# Tuning a minibinder against Cas4

Cas4 is a CRISPR-associated exonuclease that helps microbes acquire new spacers. The binder is a small helical protein of 63 residues.

Target sequence: MIGFGDMITRHLAREKRTKDVGRYYPSEIGGCLRKVWFSYRFPKDVDPEVIKIFHLGNMIHDFVAEVMKSEKNPEVTLVGEEVPFTIEDGDFTISGRIDDIVMLEGEDEKILVEVKSTKMTDILDGPKDEHVMQLQLYMYAMKIFRGIVLYIEKNTLKTKEFEVKYDQNSVNEVMKRFRALHANLKAETVPPAEAKENPDKRWMCKYCDYLEECQRAEIDGN

Starting binder: SLIEGFTEEDDEVLKELLEMLLADDYKSEEFKAFYKRLSKYPGFKEMFQYIDDYGLKLISKIF

Here is the predicted structure of the unmutated complex.
């Protein structure tokens, strides 16, 4: 037996990465700020099975970029893919990479495309809030105010897309969350147990890598 | 219950829905009806998206 499963795991393995206070990423803001705070103070390795899921997502992103570059699709021009951005706010930064920037034939307006792989598109009645928040931040950073969340099924390549209108209030709330995270990291104060205290997010605590640390913080009165 | 506001019947529907998902039976009308019933709960919609993002192996941790 050759053991292709082990070969995949070794190929995808990454060295543990430290996190630097003051250097944040859009994907960190949608969940529980206390969990994100712990991830900066007590970083943990990513589960190898989760790394495989992320890699599949990257392969789907590459495929979508390939489609947008195809001579068979002249109505769209891929202006950029994996486009880096940085937002500076006081003494911290938010950085990342935008999946795709496109232009449609006959239009001079650029469009940001956020690609999300999913198992099923039929049940989607709108874009997910976390994905919209990320796209809003990208629109702010790039001064491109038209965006699409593109969902693509991993098994069938079936798609569903939703246009997202720029909303300054959403950006303001996202920036407020990053400022709160940063302030608590600098002050070395544990932020509120956001997911635990929100009935709609409490389920997250069952999957939280920092459940023990969170419980200890409650005991210590922090 | 794992999701705020779930009745015992909602918990049973969730179990059925997740079993159908593990069996790759997510295109049936029964699956869609169960999803629609539970989708009125914001906590369920976020949890379901998390399972979709991070993999079906997380289903065993729900129970």
């Amino acid at each position: 037996m050759i053991g292709f499963g082990d070969m995949i795991t070794r190929h995808l393995a990454r060295e543990k990465r430290t996190k630097d206070v003051g250097r944040y990423y859009p994907s960190e803001i949608g969940g529980c700020l206390r969990k994100v705070w712990f991830s900066y103070r007590f970083p943990k390795d990513v589960d190898p099975e989760v790394i495989k899921i992320f890699h599949l997502g990257n392969m789907i992103h590459d495929f979508v970029a390939e489609v947008m570059k195809s001579e068979k699709n002249p109505e769209v021009t891929l202006v950029g893919e994996e486009v880096p951005f940085t937002i500076e706010d006081g003494d911290f930064t938010i950085s990342g990479r935008i999946d795709d920037i496109v232009m449609l034939e006959g239009e001079d307006e650029k469009i940001l495309v956020e690609v999300k792989s999913t198992k099923m598109t039929d049940i989607l009645d709108g874009p997910k809030d976390e994905h919209v928040m990320q796209l809003q931040l990208y629109m702010y950073a790039m001064k491109i105010f038209r965006g699409i969340v593109l969902y693509i099924e991993k098994n069938t390549l079936k798609t569903k897309e939703f246009e997202v209108k720029y909303d300054q209030n959403s950006v303001n709330e996202v920036m407020k969350r990053f400022r709160a995270l940063h302030a608590n990291l600098k002050a070395e104060t544990v932020p509120p147990a956001e997911a635990k205290e929100n009935p709609d997010k409490r389920w997250m605590c069952k999957y939280c890598d920092y459940l023990e640390e969170c419980q200890r913080a409650e005991i210590d009165g922090n | 219950s794992l999701i705020e506001g779930f009745t015992e019947e909602d918990d049973e529907v969730l179990k059925e829905l997740l079993e159908m998902l593990l069996a790759d039976d997510y295109k049936s009308e029964e699956f869609k009806a169960f999803y629609k019933r539970l989708s009125k709960y914001p906590g369920f919609k976020e949890m379901f998206q998390y399972i979709d993002d991070y993999g079906l192996k997380l289903i065993s941790k729900i129970f």

The site on the target spans a helical patch around V50, I53 and F54, a stretch from K119 through M120 and I123 to D129, and a segment from P199 to Y207 that includes W203. All structures and outcomes here come from computation, and none from an assay. Each trial modifies the incumbent, the best design so far, and is compared with it.

## The N-terminal loop and helices 2 to 4

Trial 1 makes four substitutions: L to I at position 2, Y to F at position 35, E to S at position 46 and K to Y at position 57. Owing to this set, the complex is predicted to strengthen, and the variant becomes the incumbent. The binder's E46 pairs with target K201 but lies close to the like charge of D129. The small, neutral serine instead hydrogen bonds to target W203 and the backbone of D200. At position 57, a salt bridge to target D47 becomes a hydrogen bond, and the tyrosine ring lies against target E49, V50 and I53. Binder F35 keeps the contact with target I123, while I2 only grazes W203 and K206. Charge relief and broader packing are both plausible causes, but no substitution can be credited alone.

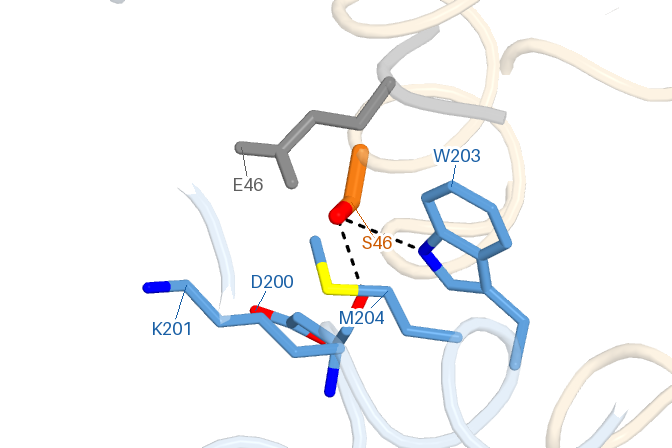
E to S at position 46 with target D200, K201, W203 and M204; the old side chain is gray, the new one orange and the target's residues blue. Here and below, any dashes link polar atoms that lie close in one sampled model; the text goes by what most predictions agree on, which may be fewer bonds.

In trial 2, I to V at position 2 yields a binder predicted to match the incumbent, which stays. Isoleucine only brushes target W203 and K206, and valine still brushes W203, so the missing carbon probably contributes little.

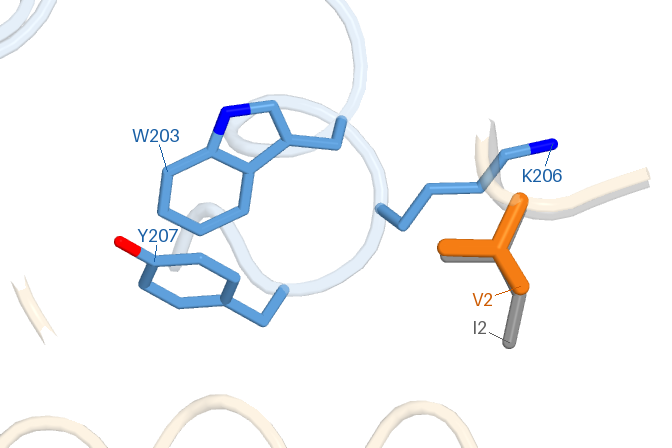
I to V at position 2 with target W203, K206 and Y207.

The binder bearing I to F at position 51, trial 3, is expected to stick better and takes over as incumbent. The isoleucine's backbone hydrogen bonds to target K128, whereas the phenylalanine just skims T118 and K119. Nearby, binder F48 picks up that bond to K128 and packs against target L124, and binder Q49 settles against K128. The ring may therefore act indirectly, by adjusting how helix 3 sits.

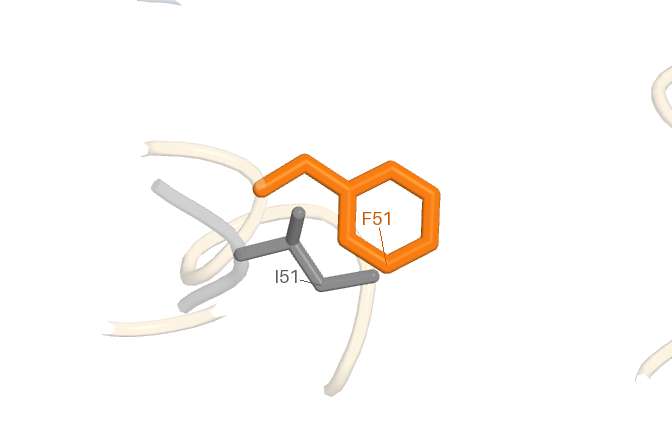
I to F at position 51, with no target residue close enough to be drawn.

Trial 4 tests E to D at position 4, and the predicted effect on binding is neutral, so the glutamate stays. The shorter acid gives up packing on target P199 but keeps the salt bridge to R202, suggesting that charge matters more than length here.

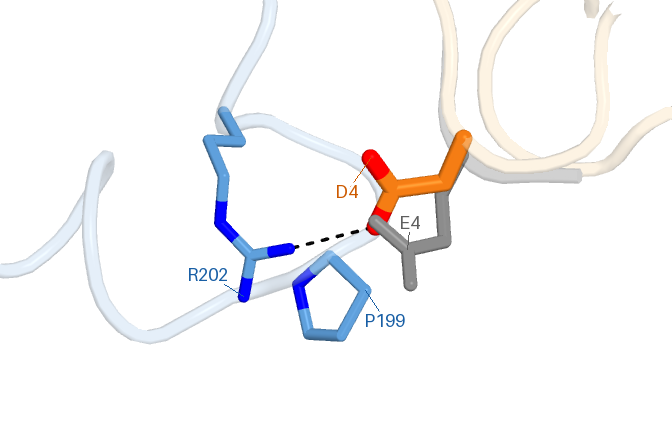
E to D at position 4 with target P199 and R202.

If the binder is given E to I at position 4, L to F at position 21, D to E at position 24 and Y to F at position 50, as in trial 5, it is predicted to bind far worse. The variant is dropped. It cannot be placed on the target with confidence, so only the old contacts can guide us. Binder E4 pairs with target R202, L21 rests on M120, D24 engages K119 and N155, and Y50 lies against W203 and M204. Isoleucine cannot form the R202 salt bridge, but any of the four changes could be responsible.

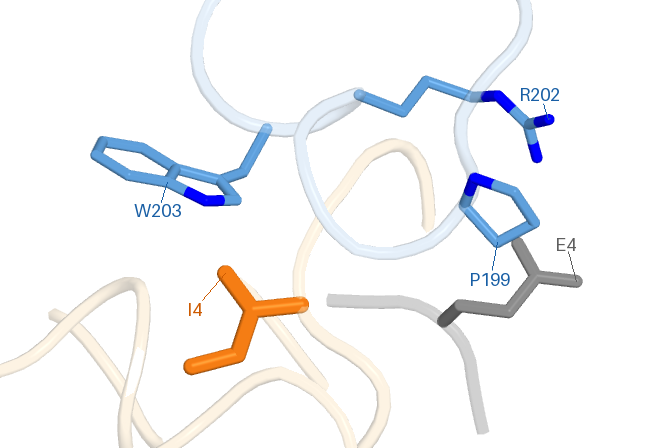
E to I at position 4 with target P199, R202 and W203, the variant laid onto the earlier design's pose.

Owing to I to K at position 2, the modelled complex in trial 6 weakens sharply, and the isoleucine is retained. Both side chains make only glancing contact with target W203 and K206. Since valine is tolerated, the likely problem is a positive charge brought near K206. Elsewhere, binder E4 loses its packing on target P199 and D24 its hydrogen bond to N155.

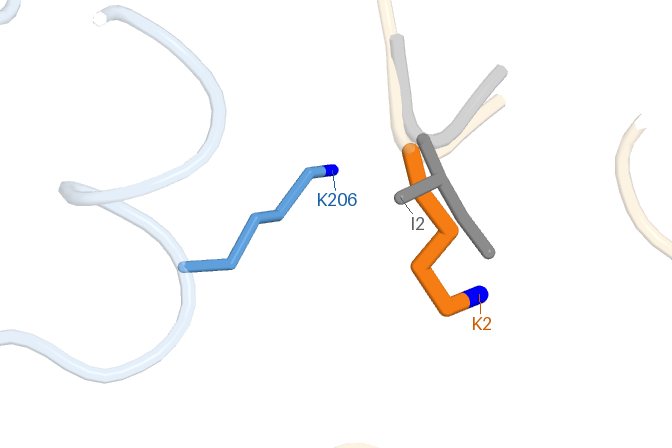
I to K at position 2 with target K206.

## The surfaces around target M120 and W203

In trial 7, L to Q at position 21 yields a looser predicted binder and is not kept. Leucine packs against target M120, and glutamine reaches both M120 and K119. Contact survives, but a polar amide is presumably a poorer partner for methionine than a hydrocarbon side chain.

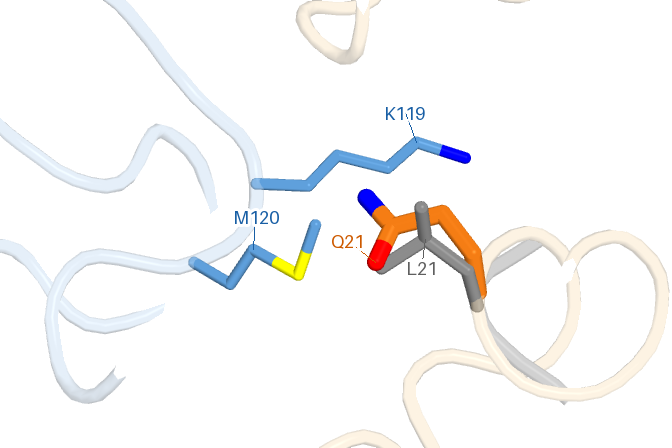
L to Q at position 21 with target K119 and M120.

Trial 8's binder bears L to R at position 21, D to H at position 24, P to D at position 42 and Y to L at position 50. It is expected to stick far worse than the incumbent and is discarded, with no reliable pose to inspect. The set removes the acid paired with target K119 and the ring lying on W203 and M204. It could also put arginine near target K119 and aspartate near D200. These liabilities cannot be separated.

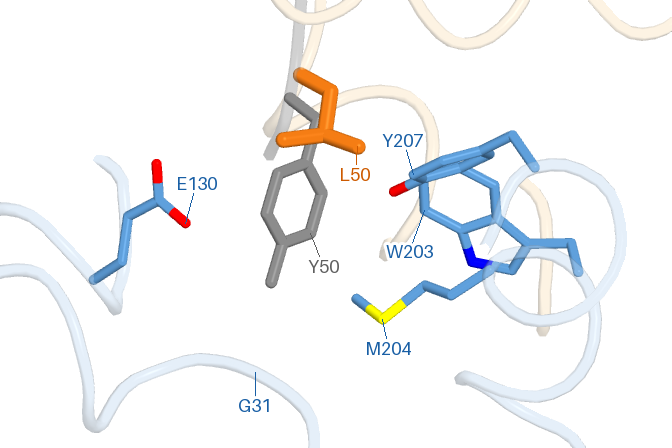
Y to L at position 50 with target G31, E130, W203, M204 and Y207.

Trial 9 evaluates M to L at position 47, and the prediction is strongly unfavorable, so methionine stays. Both residues pack against target W203. However, binder F48 loses its contact with target L124 and its backbone bond to K128, and binder Q49 loses its bond to the D129 backbone. I suspect that branched leucine fits less easily than flexible methionine and shifts helix 3.

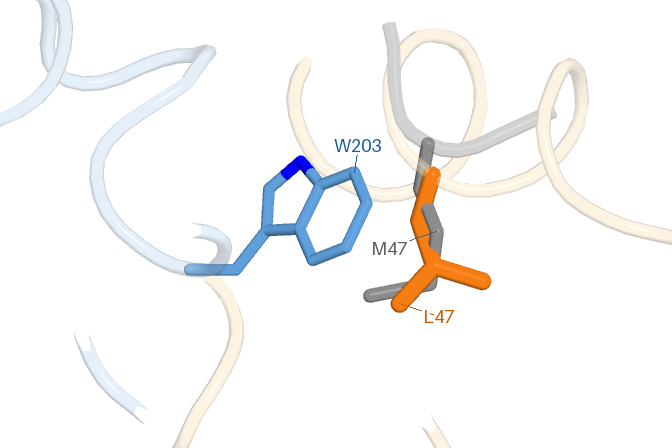
M to L at position 47 with target W203.

Given Y to L at position 26, F to Y at position 35, F to E at position 48 and I to Y at position 59, the binder in trial 10 is predicted to bind worse and is set aside. Binder L26 lies against target K119, without the tyrosine's packing on M120 or hydrogen bond to E153. Position 35 still meets target I123, but position 59 leaves W203. Binder F48 covers target I123 and L124, whereas glutamate scarcely reaches I123 and K128. Lost hydrophobic packing is a reasonable reading, though no single change is isolated.

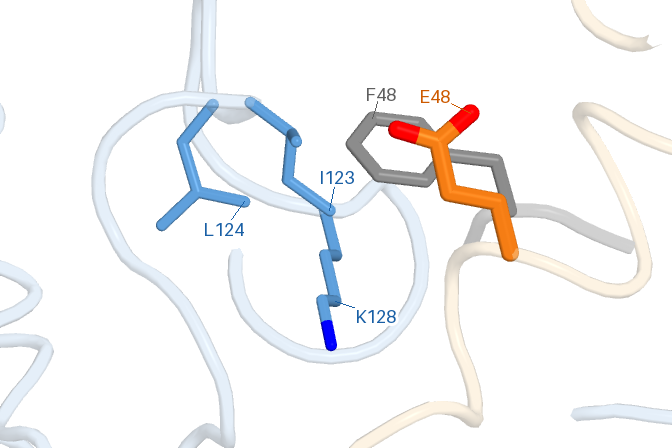
F to E at position 48 with target I123, L124 and K128.

With K to R at position 61, the complex in trial 11 is predicted to hold as before, and the incumbent stands. The lysine has no persistent partner, while arginine reaches target D209, and binder D24 loses its hydrogen bond to target N155. The new salt bridge brings no net gain, perhaps because water competes well for charges at the rim.

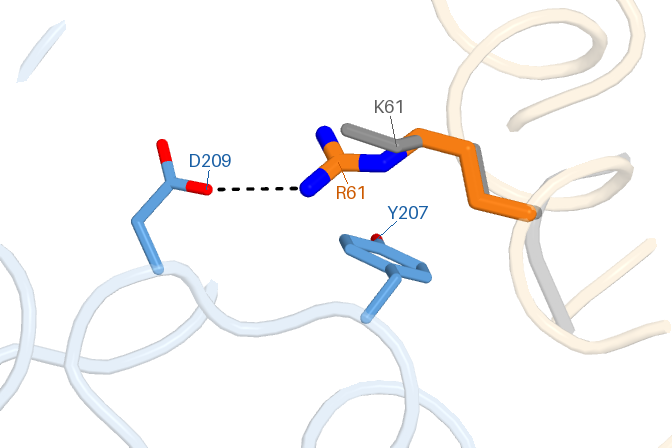
K to R at position 61 with target Y207 and D209.

Trial 12 applies L to F at position 22, F to L at position 48, Q to N at position 49 and F to N at position 51. This yields a looser predicted binder, which is not carried forward. Position 22 remains marginal against target K119, and positions 48 and 51 lose steady contact altogether. Binder N49 keeps to target K128 but lacks the glutamine's bond to the D129 backbone. As in trial 10, replacing F48 accompanies a decline, which suggests without proving that its ring matters.

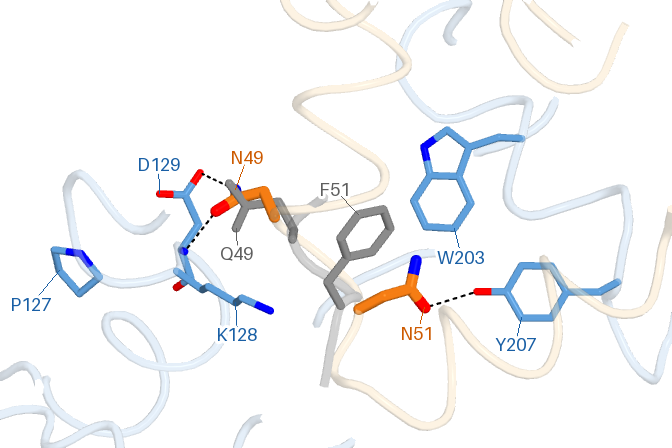
F to N at position 51 and Q to N at position 49 with target K128, D129 and W203, the old binder laid onto the new pose.

The binder bearing L to D at position 21, Q to N at position 49, Y to W at position 50 and L to M at position 58, trial 13, is expected to stick worse, leaving the incumbent in place. The tryptophan keeps target W203 and M204 and extends to G30, G31 and E130, while binder M58 preserves the packing on target Y207. But binder D21 abandons target M120, and N49 hardly reaches K128 and D129. Whatever the larger ring offers seems to be outweighed.

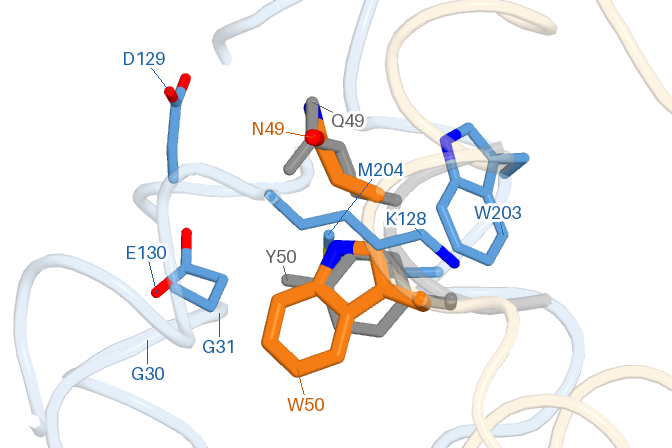
Y to W at position 50 and Q to N at position 49 with target G31, K128, D129, E130, W203 and M204.

## The margins of the interface

Trial 14 tests K to Y at position 27, and the predicted effect is favorable, making this the incumbent. The lysine sits near target K158, a like charge. Tyrosine removes that pairing and hydrogen bonds to target E153, and either effect could help. Binder L21 and F51 also gain backbone bonds to target K119 and T118, respectively, although F48 loses its bond to K128.

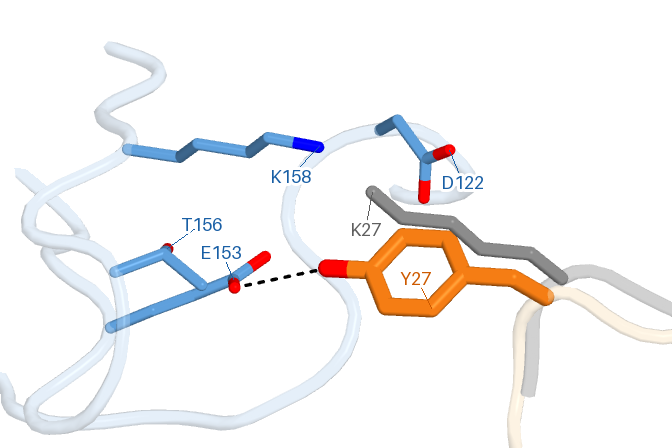
K to Y at position 27 with target D122, E153, T156 and K158.

If the binder is given L to I at position 18, as in trial 15, it is predicted to bind better, and the substitution is carried forward. Neither residue steadily touches the target, and the only changes elsewhere are losses, so the contacts do not explain the gain. Packing within the binder is one possibility.

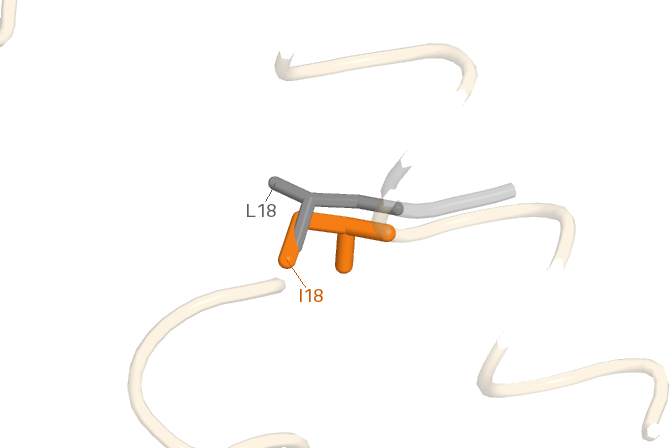
L to I at position 18, with no target residue close enough to be drawn.

Owing to I to A at position 3, E to Q at position 4, L to F at position 22 and L to V at position 58, the complex in trial 16 is predicted to weaken greatly. The variant has no dependable pose and is dropped. It shortens the side chains that rest on target W203 and Y207, enlarges one that grazes K119, and neutralizes the partner of R202. Losing that acid echoes trial 5, but again other substitutions come with it.

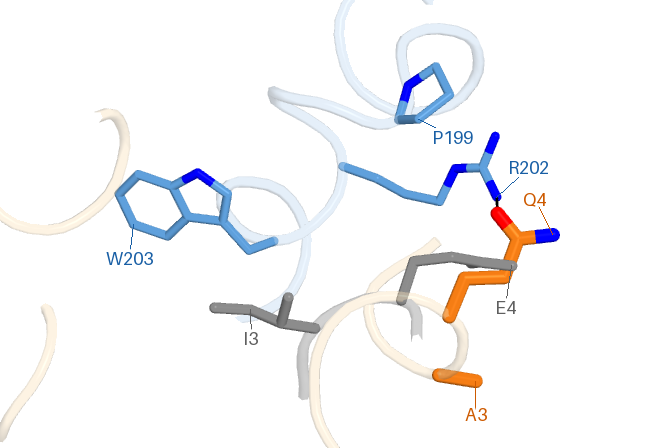
E to Q at position 4 and I to A at position 3 with target P199, R202 and W203.

In trial 17, P to S at position 42 yields a tighter predicted binder, the new incumbent. Proline only brushes target D200 and has no hydrogen bond to donate, whereas serine forms one with it. That bond plausibly explains the gain, even though binder S46 loses its own to target W203. Binder F48 also returns to target M120.

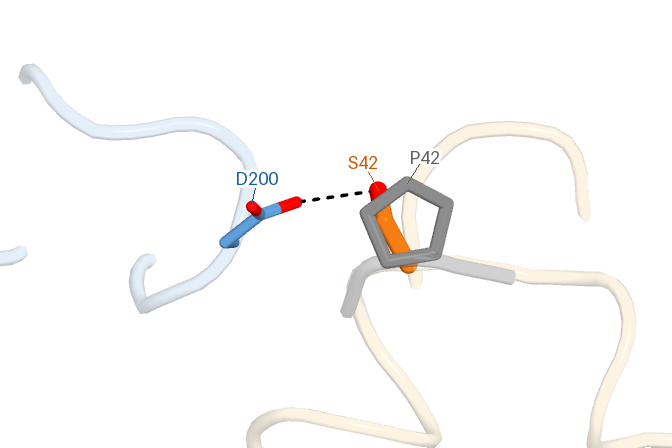
P to S at position 42 with target D200.

The binder bearing S to K at position 39, trial 18, is expected to stick far worse and is rejected. The serine has no steady target contact and the variant has no trustworthy pose, so contacts offer no explanation. A long, charged side chain may disturb the binder's own packing.

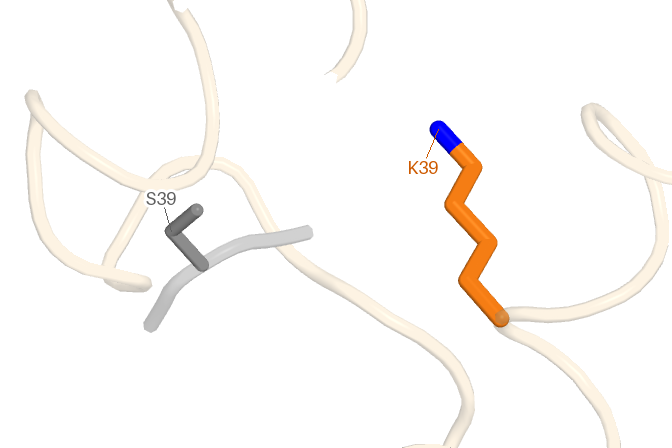
S to K at position 39, the variant laid onto the earlier design's pose, with no target residue close enough to be drawn.

## The whole interface

The best design is that of trial 17, which accumulates the substitutions of trials 1, 3, 14, 15 and 17. Its modelled interface is confident, and it is predicted to bind far better than the starting design.

Final binder: SIIEGFTEEDDEVLKELIEMLLADDYYSEEFKAFFKRLSKYSGFKSMFQYFDDYGLYLISKIF

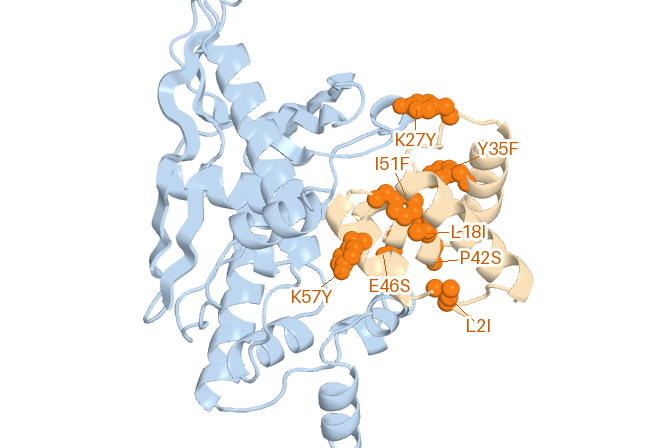
The final complex, with the target pale blue, the binder pale orange and the side chains that differ from the start as orange spheres.

The predictions favor a binder that covers three hydrophobic patches. Binder L21, Y26, F31, F35 and F48 gather around target M120, I123 and L124. Binder I3, M47, Y50, L58, I59 and I62 cover target W203, M204 and Y207, and binder Y54 and Y57 lie over target V50, I53 and F54. Single substitutions support leucine over glutamine at position 21, methionine over leucine at 47, phenylalanine over isoleucine at 51 and, away from the target, isoleucine over leucine at 18. The case for the other packing residues rests on their contacts or on combined changes.

At the edges, the predictions favor neutral hydrogen-bonding residues near the target's acids: serine at binder positions 42 and 46 beside D200, and tyrosine at 27 and 57 beside E153 and D47, though only 42 and 27 are tested alone. Either acid serves at position 4 opposite target R202, and binder D24 pairs with target K119. The predictions argue against lysine at positions 2 and 27, near the target's own lysines, and at position 39. They also discourage trading hydrophobic cover for polar side chains, and give no reward for an added salt bridge at position 61.